Student: A histidine beside a tryptophan, in a loop of the transcriptional regulator MraZ from Anaeromyxobacter, meets both chains of this antibody Fv.

The target is: MFFGTFNHAIDAKGRTSLPVKFRESLAAAGEPRIVLMQYPHWRAVQALPQSVWNELVKKVMDASPLDARTQRSVLKFVSSAHEVDLDANGRVLVPPALREWAGLQKDVVWVGMGRTIHLYDKAAYETQVAEEIPSDQVVDFFGKV

The starting design is: VH: QVQLQESGPGLVKPSETLSLTCTVSGFSISNFHWHWVRQAPGKGLEWLGVIYSWGKIYYNTPFTSRLTISVDTSKNQFSLKLSSVTAADTAVYYCARQGPVQSYHWGQGTLVTVSS VL: EIVLTQSPDFQSVTPKEKVTITCRASQSVFFELHWYQQKPDQSPKLLIKHATLLASGIPSRFSGSGSGTDFTLTINSLEAEDAATYYCQQIFLETITFGQGTKLEIK

Structure prediction before any mutation:
Amino acid sequence: MFFGTFNHAIDAKGRTSLPVKFRESLAAAGEPRIVLMQYPHWRAVQALPQSVWNELVKKVMDASPLDARTQRSVLKFVSSAHEVDLDANGRVLVPPALREWAGLQKDVVWVGMGRTIHLYDKAAYETQVAEEIPSDQVVDFFGKV
Amino acid sequence: QVQLQESGPGLVKPSETLSLTCTVSGFSISNFHWHWVRQAPGKGLEWLGVIYSWGKIYYNTPFTSRLTISVDTSKNQFSLKLSSVTAADTAVYYCARQGPVQSYHWGQGTLVTVSS
Amino acid sequence: EIVLTQSPDFQSVTPKEKVTITCRASQSVFFELHWYQQKPDQSPKLLIKHATLLASGIPSRFSGSGSGTDFTLTINSLEAEDAATYYCQQIFLETITFGQGTKLEIK
Repeated sequence: MFFGTFNHAIDAKGRTSLPVKFRESLAAAGEPRIVLMQYPHWRAVQALPQSVWNELVKKVMDASPLDARTQRSVLKFVSSAHEVDLDANGRVLVPPALREWAGLQKDVVWVGMGRTIHLYDKAAYETQVAEEIPSDQVVDFFGKV
Repeated sequence: QVQLQESGPGLVKPSETLSLTCTVSGFSISNFHWHWVRQAPGKGLEWLGVIYSWGKIYYNTPFTSRLTISVDTSKNQFSLKLSSVTAADTAVYYCARQGPVQSYHWGQGTLVTVSS
Repeated sequence: EIVLTQSPDFQSVTPKEKVTITCRASQSVFFELHWYQQKPDQSPKLLIKHATLLASGIPSRFSGSGSGTDFTLTINSLEAEDAATYYCQQIFLETITFGQGTKLEIK
């Protein structure tokens, strides 16, 4: 399970550190690799453990017939995916197409979403969060009271 | 404070066009995704469509021929037009804002009755 | 189109009991399944987002689980104020649907 909001930087080549707490969760689960893809509902990158990605693909490809609209969307979603390794310093390379989709500049925000992780441009994220109801609701950050 | 206010006529005649406007206050309409959802009396929620912050529009399949969603950024409003209405279109109509991390805020809803 | 089927349609429940509501999707929606509570004459209120993540300001007695096609909303110790209709919603990719609803009433 991934929780929390973490401010990081991304370099000109697209390398950024995965938060220590997220790397610890991956290590505890025996997950050496992650998959990066477009998040279709927002200008963000979605990051998934390899096993969670494999579960997604299997359920989509094997389990149920898809209507034509859903098939087109699944194809776009799957084709944006990149398997990436963490380097020795816990960094991942975010491909240029994903950086462009999410509008990533210099400062980025990693957000835990339970079984997945999101990566946002920091300036955009703060603008959109600042326009929401005030954050006296810290409980959502930890996922329990 | 985030405020979403649906407005429009409460009564529409059959075969005419239902028009609703959602007025947004407290923030820019351009930074979020905007949904229309309706609920017929005693029935469940039915999603009608969405306009994304970057301009892309998706309609629920049964409504693609009758439904138009549009945005007026100068008035900070987005609108719904549903043509050729029948009694089956009688419902409470909600506008809703979709934010990052799937945060959603709903308007209070407005009842539209289709009757001659 | 992705159809969401909730079970049960209706449940009469006793305070302090554990309540379980299920939502089954006709196609995989991964983790893009959300739960709403709606009381009479009110707008829907978000309870759970992304199948398992508790929404802001929601009591910890509410929890969600599942992925893919099978999802569960759990109320661990029902309170009288939890009498309402509950909806699952999928937003997988670019389409959105709601389940038909589950009405909970207090015995």

Tutor: That is target His41, numbering each chain sequentially rather than by an antibody scheme. Every structure and outcome here is computed, with no binding measured.

Student: Heavy-chain phenylalanine 27 to glycine: good idea or bad idea for binding?

Tutor: Neither, really; predicted binding holds steady. This CDR-H1 ring rests against target Glu131, which glycine only grazes, so the contact seems dispensable. The starting design remains the running best.

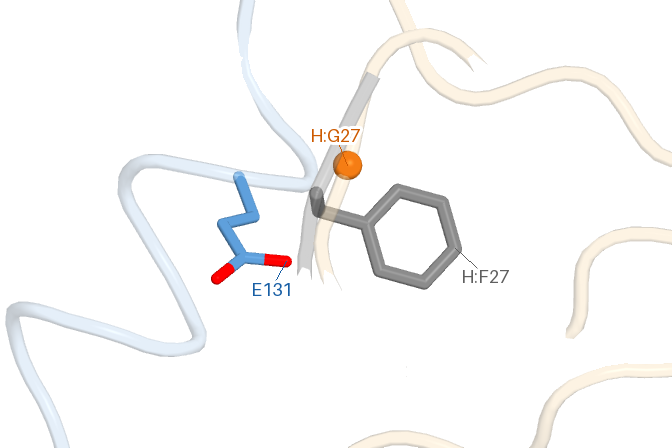
Heavy-chain phenylalanine 27 to glycine near target Glu131, with the old side chain gray, the new orange and the target blue. The close-ups each come from a single predicted structure, whose polar contacts are dashed; some don't hold up in repeat predictions, and the text doesn't count them.

Student: Do light-chain phenylalanine 31 to asparagine, phenylalanine 92 to glutamine, leucine 93 to aspartate and threonine 95 to leucine improve or worsen binding?

Tutor: They worsen it greatly, by prediction. The original residues pack against the target: Phe31 on Val52, Arg115 and Thr116, Phe92 on Val74, Leu93 on Ser73, Val74 and Phe77, and Thr95 on Arg69. The variant cannot be placed reliably. Polar groups may suit these largely greasy patches poorly.

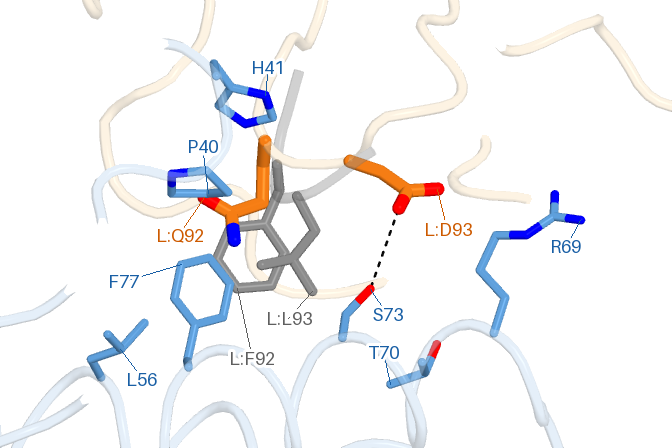
Light-chain leucine 93 to aspartate and phenylalanine 92 to glutamine, with target His41, Ser73 and Phe77.

Student: Classify heavy-chain proline 100 to tyrosine with light-chain phenylalanine 30 to isoleucine, glutamate 32 to leucine and phenylalanine 92 to tryptophan: affinity-enhancing, affinity-reducing or neutral?

Tutor: Strongly affinity-reducing, as modelled, with no dependable pose. Heavy-chain Pro100 nestles among target Trp42, Tyr120 and Gln128, where tyrosine might not fit. Leucine also cannot make light-chain Glu32's hydrogen bond to target Tyr39, but no single cause is isolated.

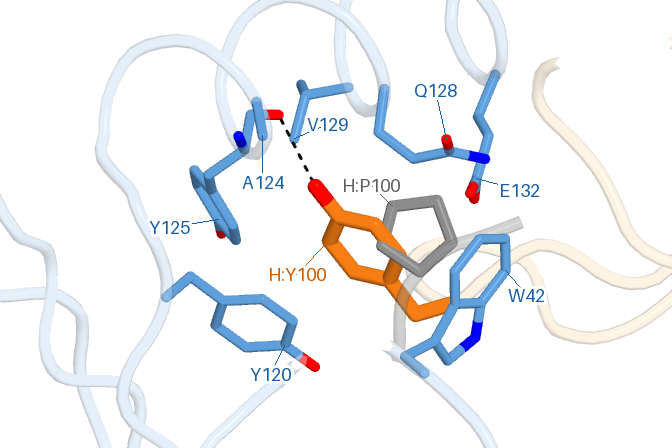
Heavy-chain proline 100 to tyrosine, with target Trp42, Tyr120 and Gln128.

Student: Would I be glad or sorry to order heavy-chain phenylalanine 32 to tyrosine with light-chain phenylalanine 30 to leucine?

Tutor: Neither; expected binding is about unchanged. Tyrosine keeps the packing against target Gln128 and Glu131 and adds hydrogen bonds to both. The smaller leucine keeps target Leu56 but loses Leu48. New hydrogen bonds need not pay, since they often replace bonds to water.

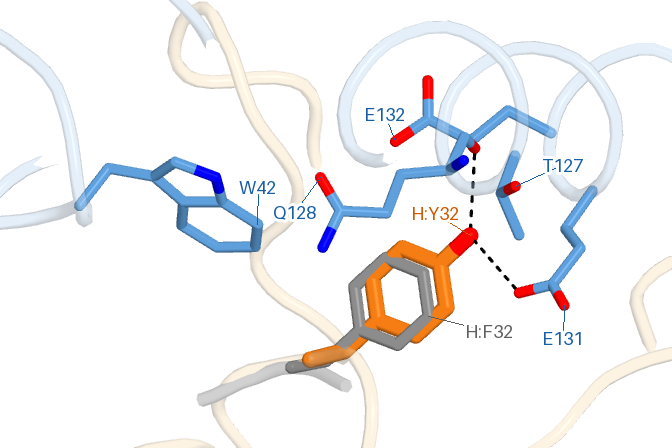
Heavy-chain phenylalanine 32 to tyrosine, with target Gln128 and Glu131.

Student: Are heavy-chain tyrosine 52 to serine and arginine 97 to histidine, plus light-chain phenylalanine 31 to tryptophan and serine 56 to lysine, an improvement on the running best?

Tutor: No, a predicted step backward, with an uncertain pose. Heavy-chain Tyr52 hydrogen-bonds to target His41, and Arg97 to the backbone of target Glu131; shorter side chains may not reach. Tryptophan could crowd light-chain Phe31's site, while light-chain Ser56 has no stable contact to lose.

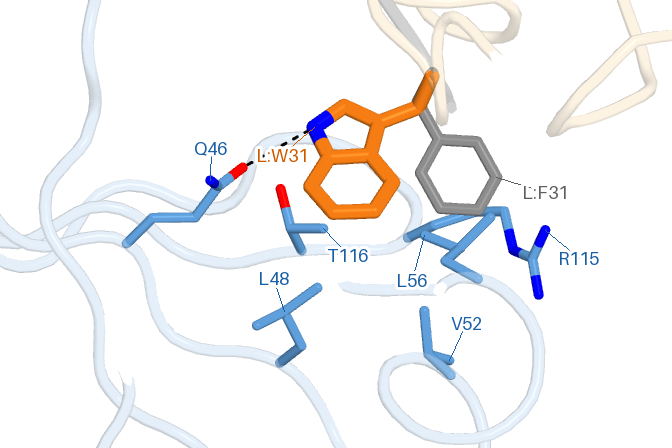
Light-chain phenylalanine 31 to tryptophan, with target Val52, Arg115 and Thr116.

Student: Evaluate heavy-chain serine 28 to threonine with light-chain phenylalanine 30 to arginine, phenylalanine 31 to histidine and leucine 54 to valine.

Tutor: Computed affinity decreases sharply, and no trustworthy pose emerges. The serine and leucine hardly engage the target, whereas the two CDR-L1 rings cover target Leu48, Val52 and Leu56. Charge and polarity on that hydrophobic surface are the likelier trouble.

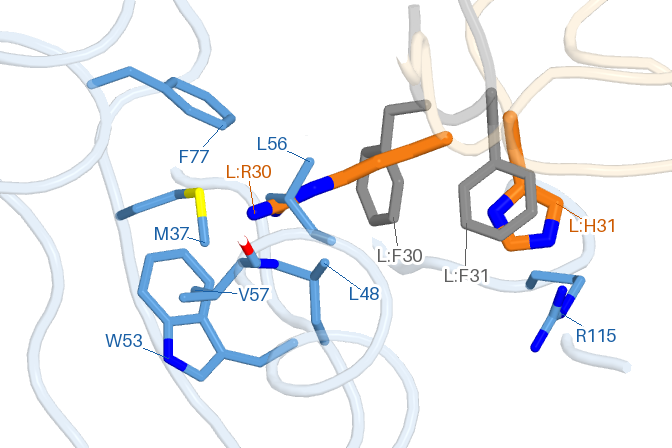
Light-chain phenylalanine 30 to arginine and phenylalanine 31 to histidine, laid onto the earlier pose, with target Leu48, Leu56 and Arg115.

Student: Light-chain phenylalanine 30 to leucine alone: good idea or bad?

Tutor: Neither; modelled binding stays level. Leucine keeps target Leu56 and trades Leu48 for Glu55. Elsewhere, light-chain Glu94 gains a salt bridge to target Lys76, while light-chain Ser67 loses its hydrogen bonds to target Lys59. A smaller hydrophobic side chain apparently suffices.

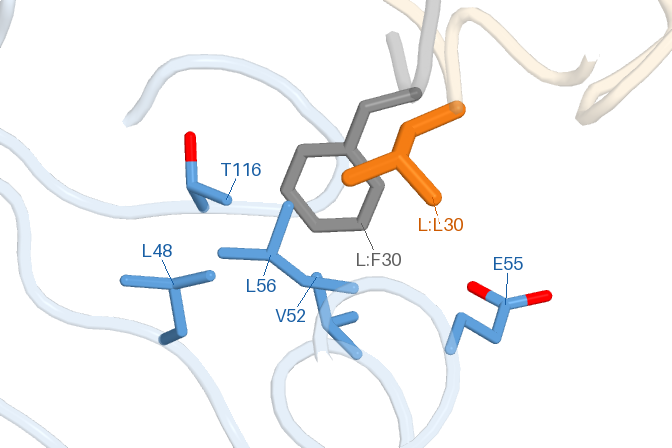
Light-chain phenylalanine 30 to leucine, with target Leu48, Glu55 and Leu56.

Student: Does heavy-chain histidine 33 to asparagine improve or worsen binding?

Tutor: It improves predicted binding, making this the running best. Both CDR-H1 residues hydrogen-bond to the backbone of target His41 and lean on Trp42, and a few light-chain contacts disappear. The contacts do not explain the gain.

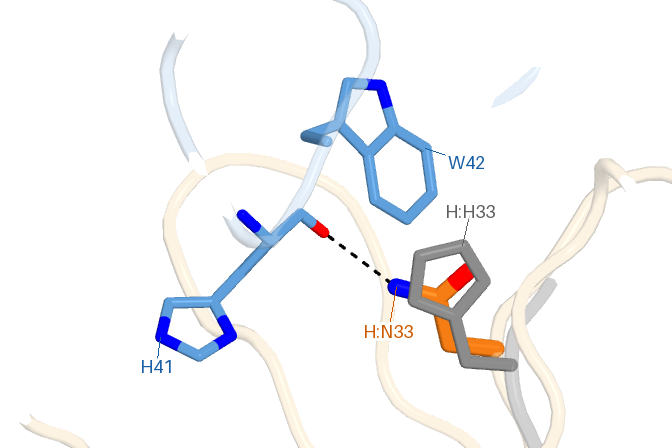
Heavy-chain histidine 33 to asparagine, with target His41 and Trp42.

Student: Classify this round: heavy-chain asparagine 33 to aspartate, tyrosine 59 to tryptophan and glycine 99 to proline, with light-chain leucine 93 to tyrosine.

Tutor: Strongly affinity-reducing in the prediction, without a reliable pose. Aspartate lacks the amide donor that heavy-chain Asn33 may offer target His41. Tyrosine could overfill light-chain Leu93's place against target Pro40, Ser73, Val74 and Phe77. The other two original residues only brush the target, but their replacements may share the blame.

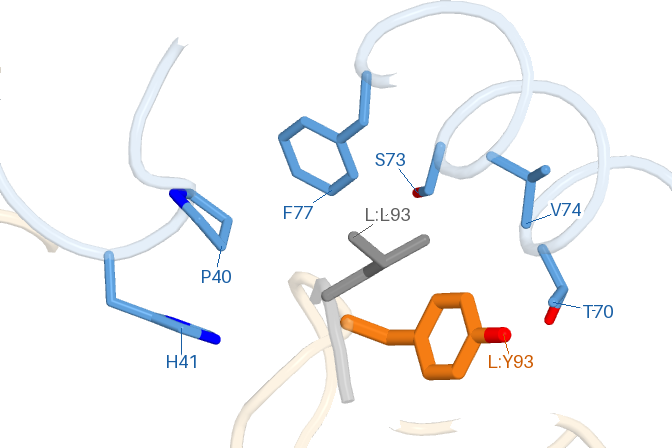
Light-chain leucine 93 to tyrosine, with target Pro40, His41, Val74 and Phe77.

Student: Would I be glad or sorry to order heavy-chain tyrosine 59 to leucine and glutamine 102 to tyrosine?

Tutor: Neither; predicted binding barely moves. Position 59 goes from grazing target Arg69 to bonding it through the binder's backbone. Position 102 gives up a hydrogen bond to target Tyr39 for a faint touch on Met113. The effects may cancel or both be small; neither replacement is kept.

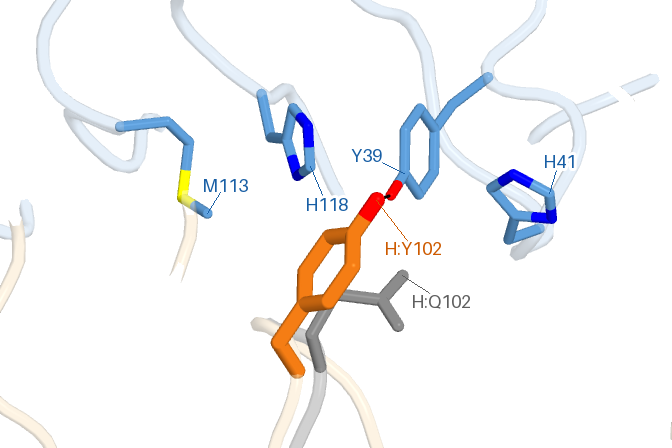
Heavy-chain glutamine 102 to tyrosine, with target Tyr39 and Met113.

Student: Is heavy-chain tyrosine 104 to tryptophan an improvement on the running best?

Tutor: No, it is predicted to be roughly equal. Neither ring holds a steady target contact from this CDR-H3 position, and extra light-chain packing against target Trp53 and Tyr39 brings no evident benefit.

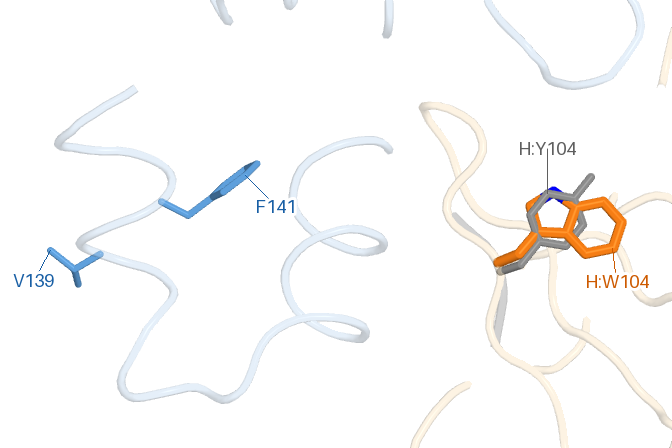
Heavy-chain tyrosine 104 to tryptophan, with target Val139 and Phe141.

Student: Evaluate heavy-chain glycine 99 to leucine.

Tutor: Modelled affinity decreases. Glycine skims target Trp42, while leucine packs against Glu132. However, heavy-chain Val101 loses its packing and backbone hydrogen bond to target Tyr120, and heavy-chain Pro100 loses target Tyr125. Leucine seems to gain its contact by disturbing the loop.

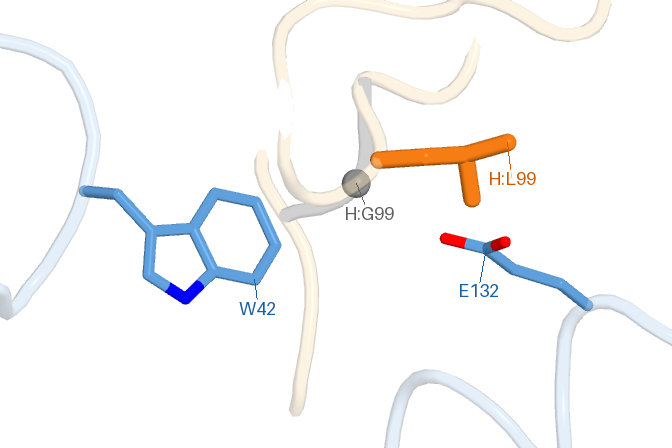
Heavy-chain glycine 99 to leucine, with target Trp42 and Glu132.

Student: Light-chain isoleucine 91 to threonine: good idea or bad?

Tutor: Neither; computed binding holds steady, so isoleucine stays. Both CDR-L3 residues lie against target His41 and hydrogen-bond to it through their own backbone, which probably explains the tolerance.

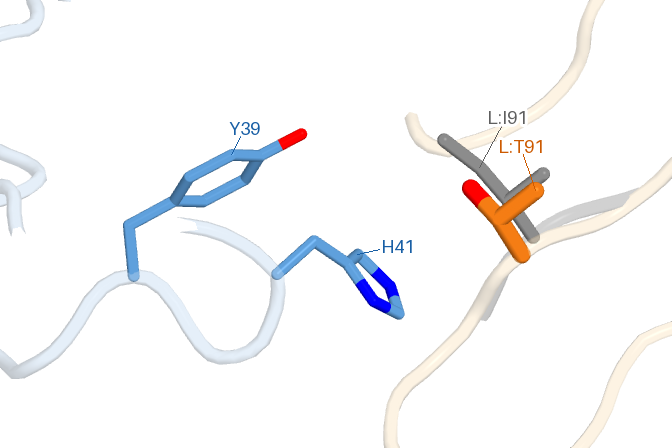
Light-chain isoleucine 91 to threonine, with target Tyr39 and His41.

Student: Do heavy-chain glutamine 98 to proline and glycine 99 to lysine improve or worsen binding?

Tutor: They improve it, by prediction, and both join the running best. The old residues barely reach the target. Now proline packs against target Trp42, lysine forms a salt bridge with target Glu131, and the pose shifts. Lysine plausibly suits this acidic helix better than leucine, and proline may stiffen CDR-H3, but neither earns the credit alone.

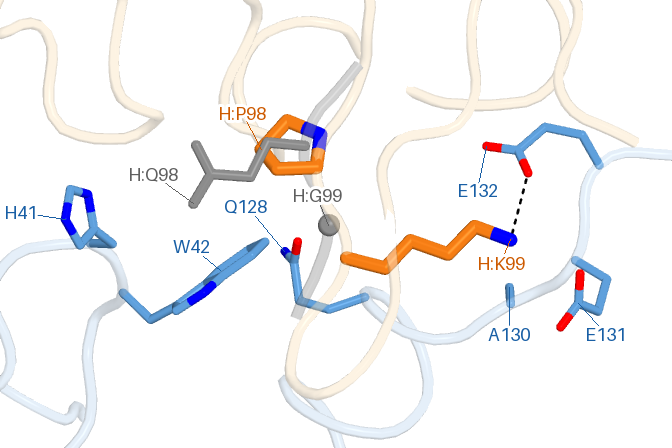
Heavy-chain glutamine 98 to proline and glycine 99 to lysine, with target Trp42, Glu131 and Glu132.

Student: Classify heavy-chain phenylalanine 27 to asparagine and serine 103 to glycine, with light-chain alanine 55 to glutamate and isoleucine 96 to alanine.

Tutor: Affinity-enhancing, as modelled, and all are kept. None of the new residues steadily touches the target, and light-chain position 96 loses its packing against target His41. The pose shifts again: heavy-chain Phe32 gains target Trp42 and heavy-chain Pro100 gains a backbone hydrogen bond to target Tyr39, while heavy-chain Tyr52 loses its bond to His41. The benefit looks indirect, and its source is unclear.

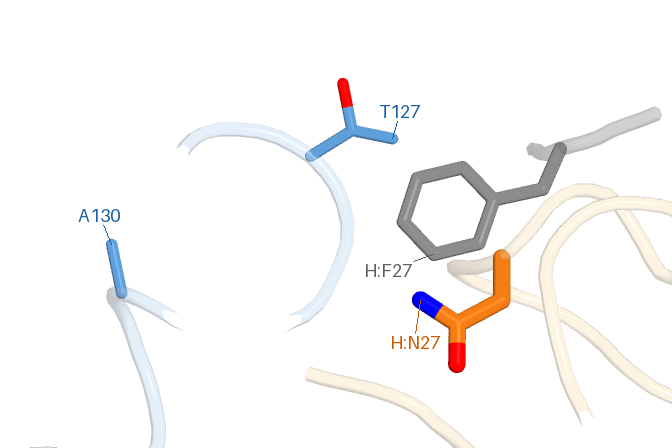
Heavy-chain phenylalanine 27 to asparagine, with target Thr127 and Ala130.

Student: Which design is best overall?

Tutor: That one, predicted to be far better than the start, with a confidently modelled interface. It carries heavy-chain Asn27, Asn33, Pro98, Lys99 and Gly103, and light-chain Glu55 and Ala96.

Its sequence is: VH: QVQLQESGPGLVKPSETLSLTCTVSGNSISNFNWHWVRQAPGKGLEWLGVIYSWGKIYYNTPFTSRLTISVDTSKNQFSLKLSSVTAADTAVYYCARPKPVQGYHWGQGTLVTVSS VL: EIVLTQSPDFQSVTPKEKVTITCRASQSVFFELHWYQQKPDQSPKLLIKHATLLESGIPSRFSGSGSGTDFTLTINSLEAEDAATYYCQQIFLETATFGQGTKLEIK

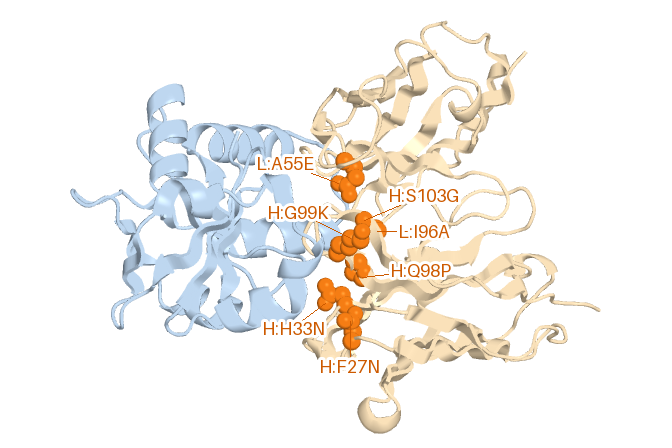
The final complex, target pale blue and binder pale orange, with side chains that differ from the start as orange spheres.

Student: What does this target want from a binder?

Tutor: The predictions favor surrounding target His41 and Trp42. Hydrogen bonds come from heavy-chain Asn33 and the backbones of light-chain Ile91 and Leu93, while rings at heavy-chain Phe32, Tyr52, Trp54 and Pro100 supply packing. Basic side chains, heavy-chain Arg97 and Lys99, meet the acidic helix, finally through a salt bridge and packing, respectively, with target Glu132.

They also favor hydrophobic side chains at light-chain 30, 31, 92 and 93, against the target helices bearing Leu56 and Phe77; leucine serves about as well as phenylalanine at 30. They disfavor leucine at heavy-chain 99. Making that light-chain patch polar, or putting tyrosine at heavy-chain 100 or light-chain 93, also looks worth avoiding, though those warnings rest on combined replacements.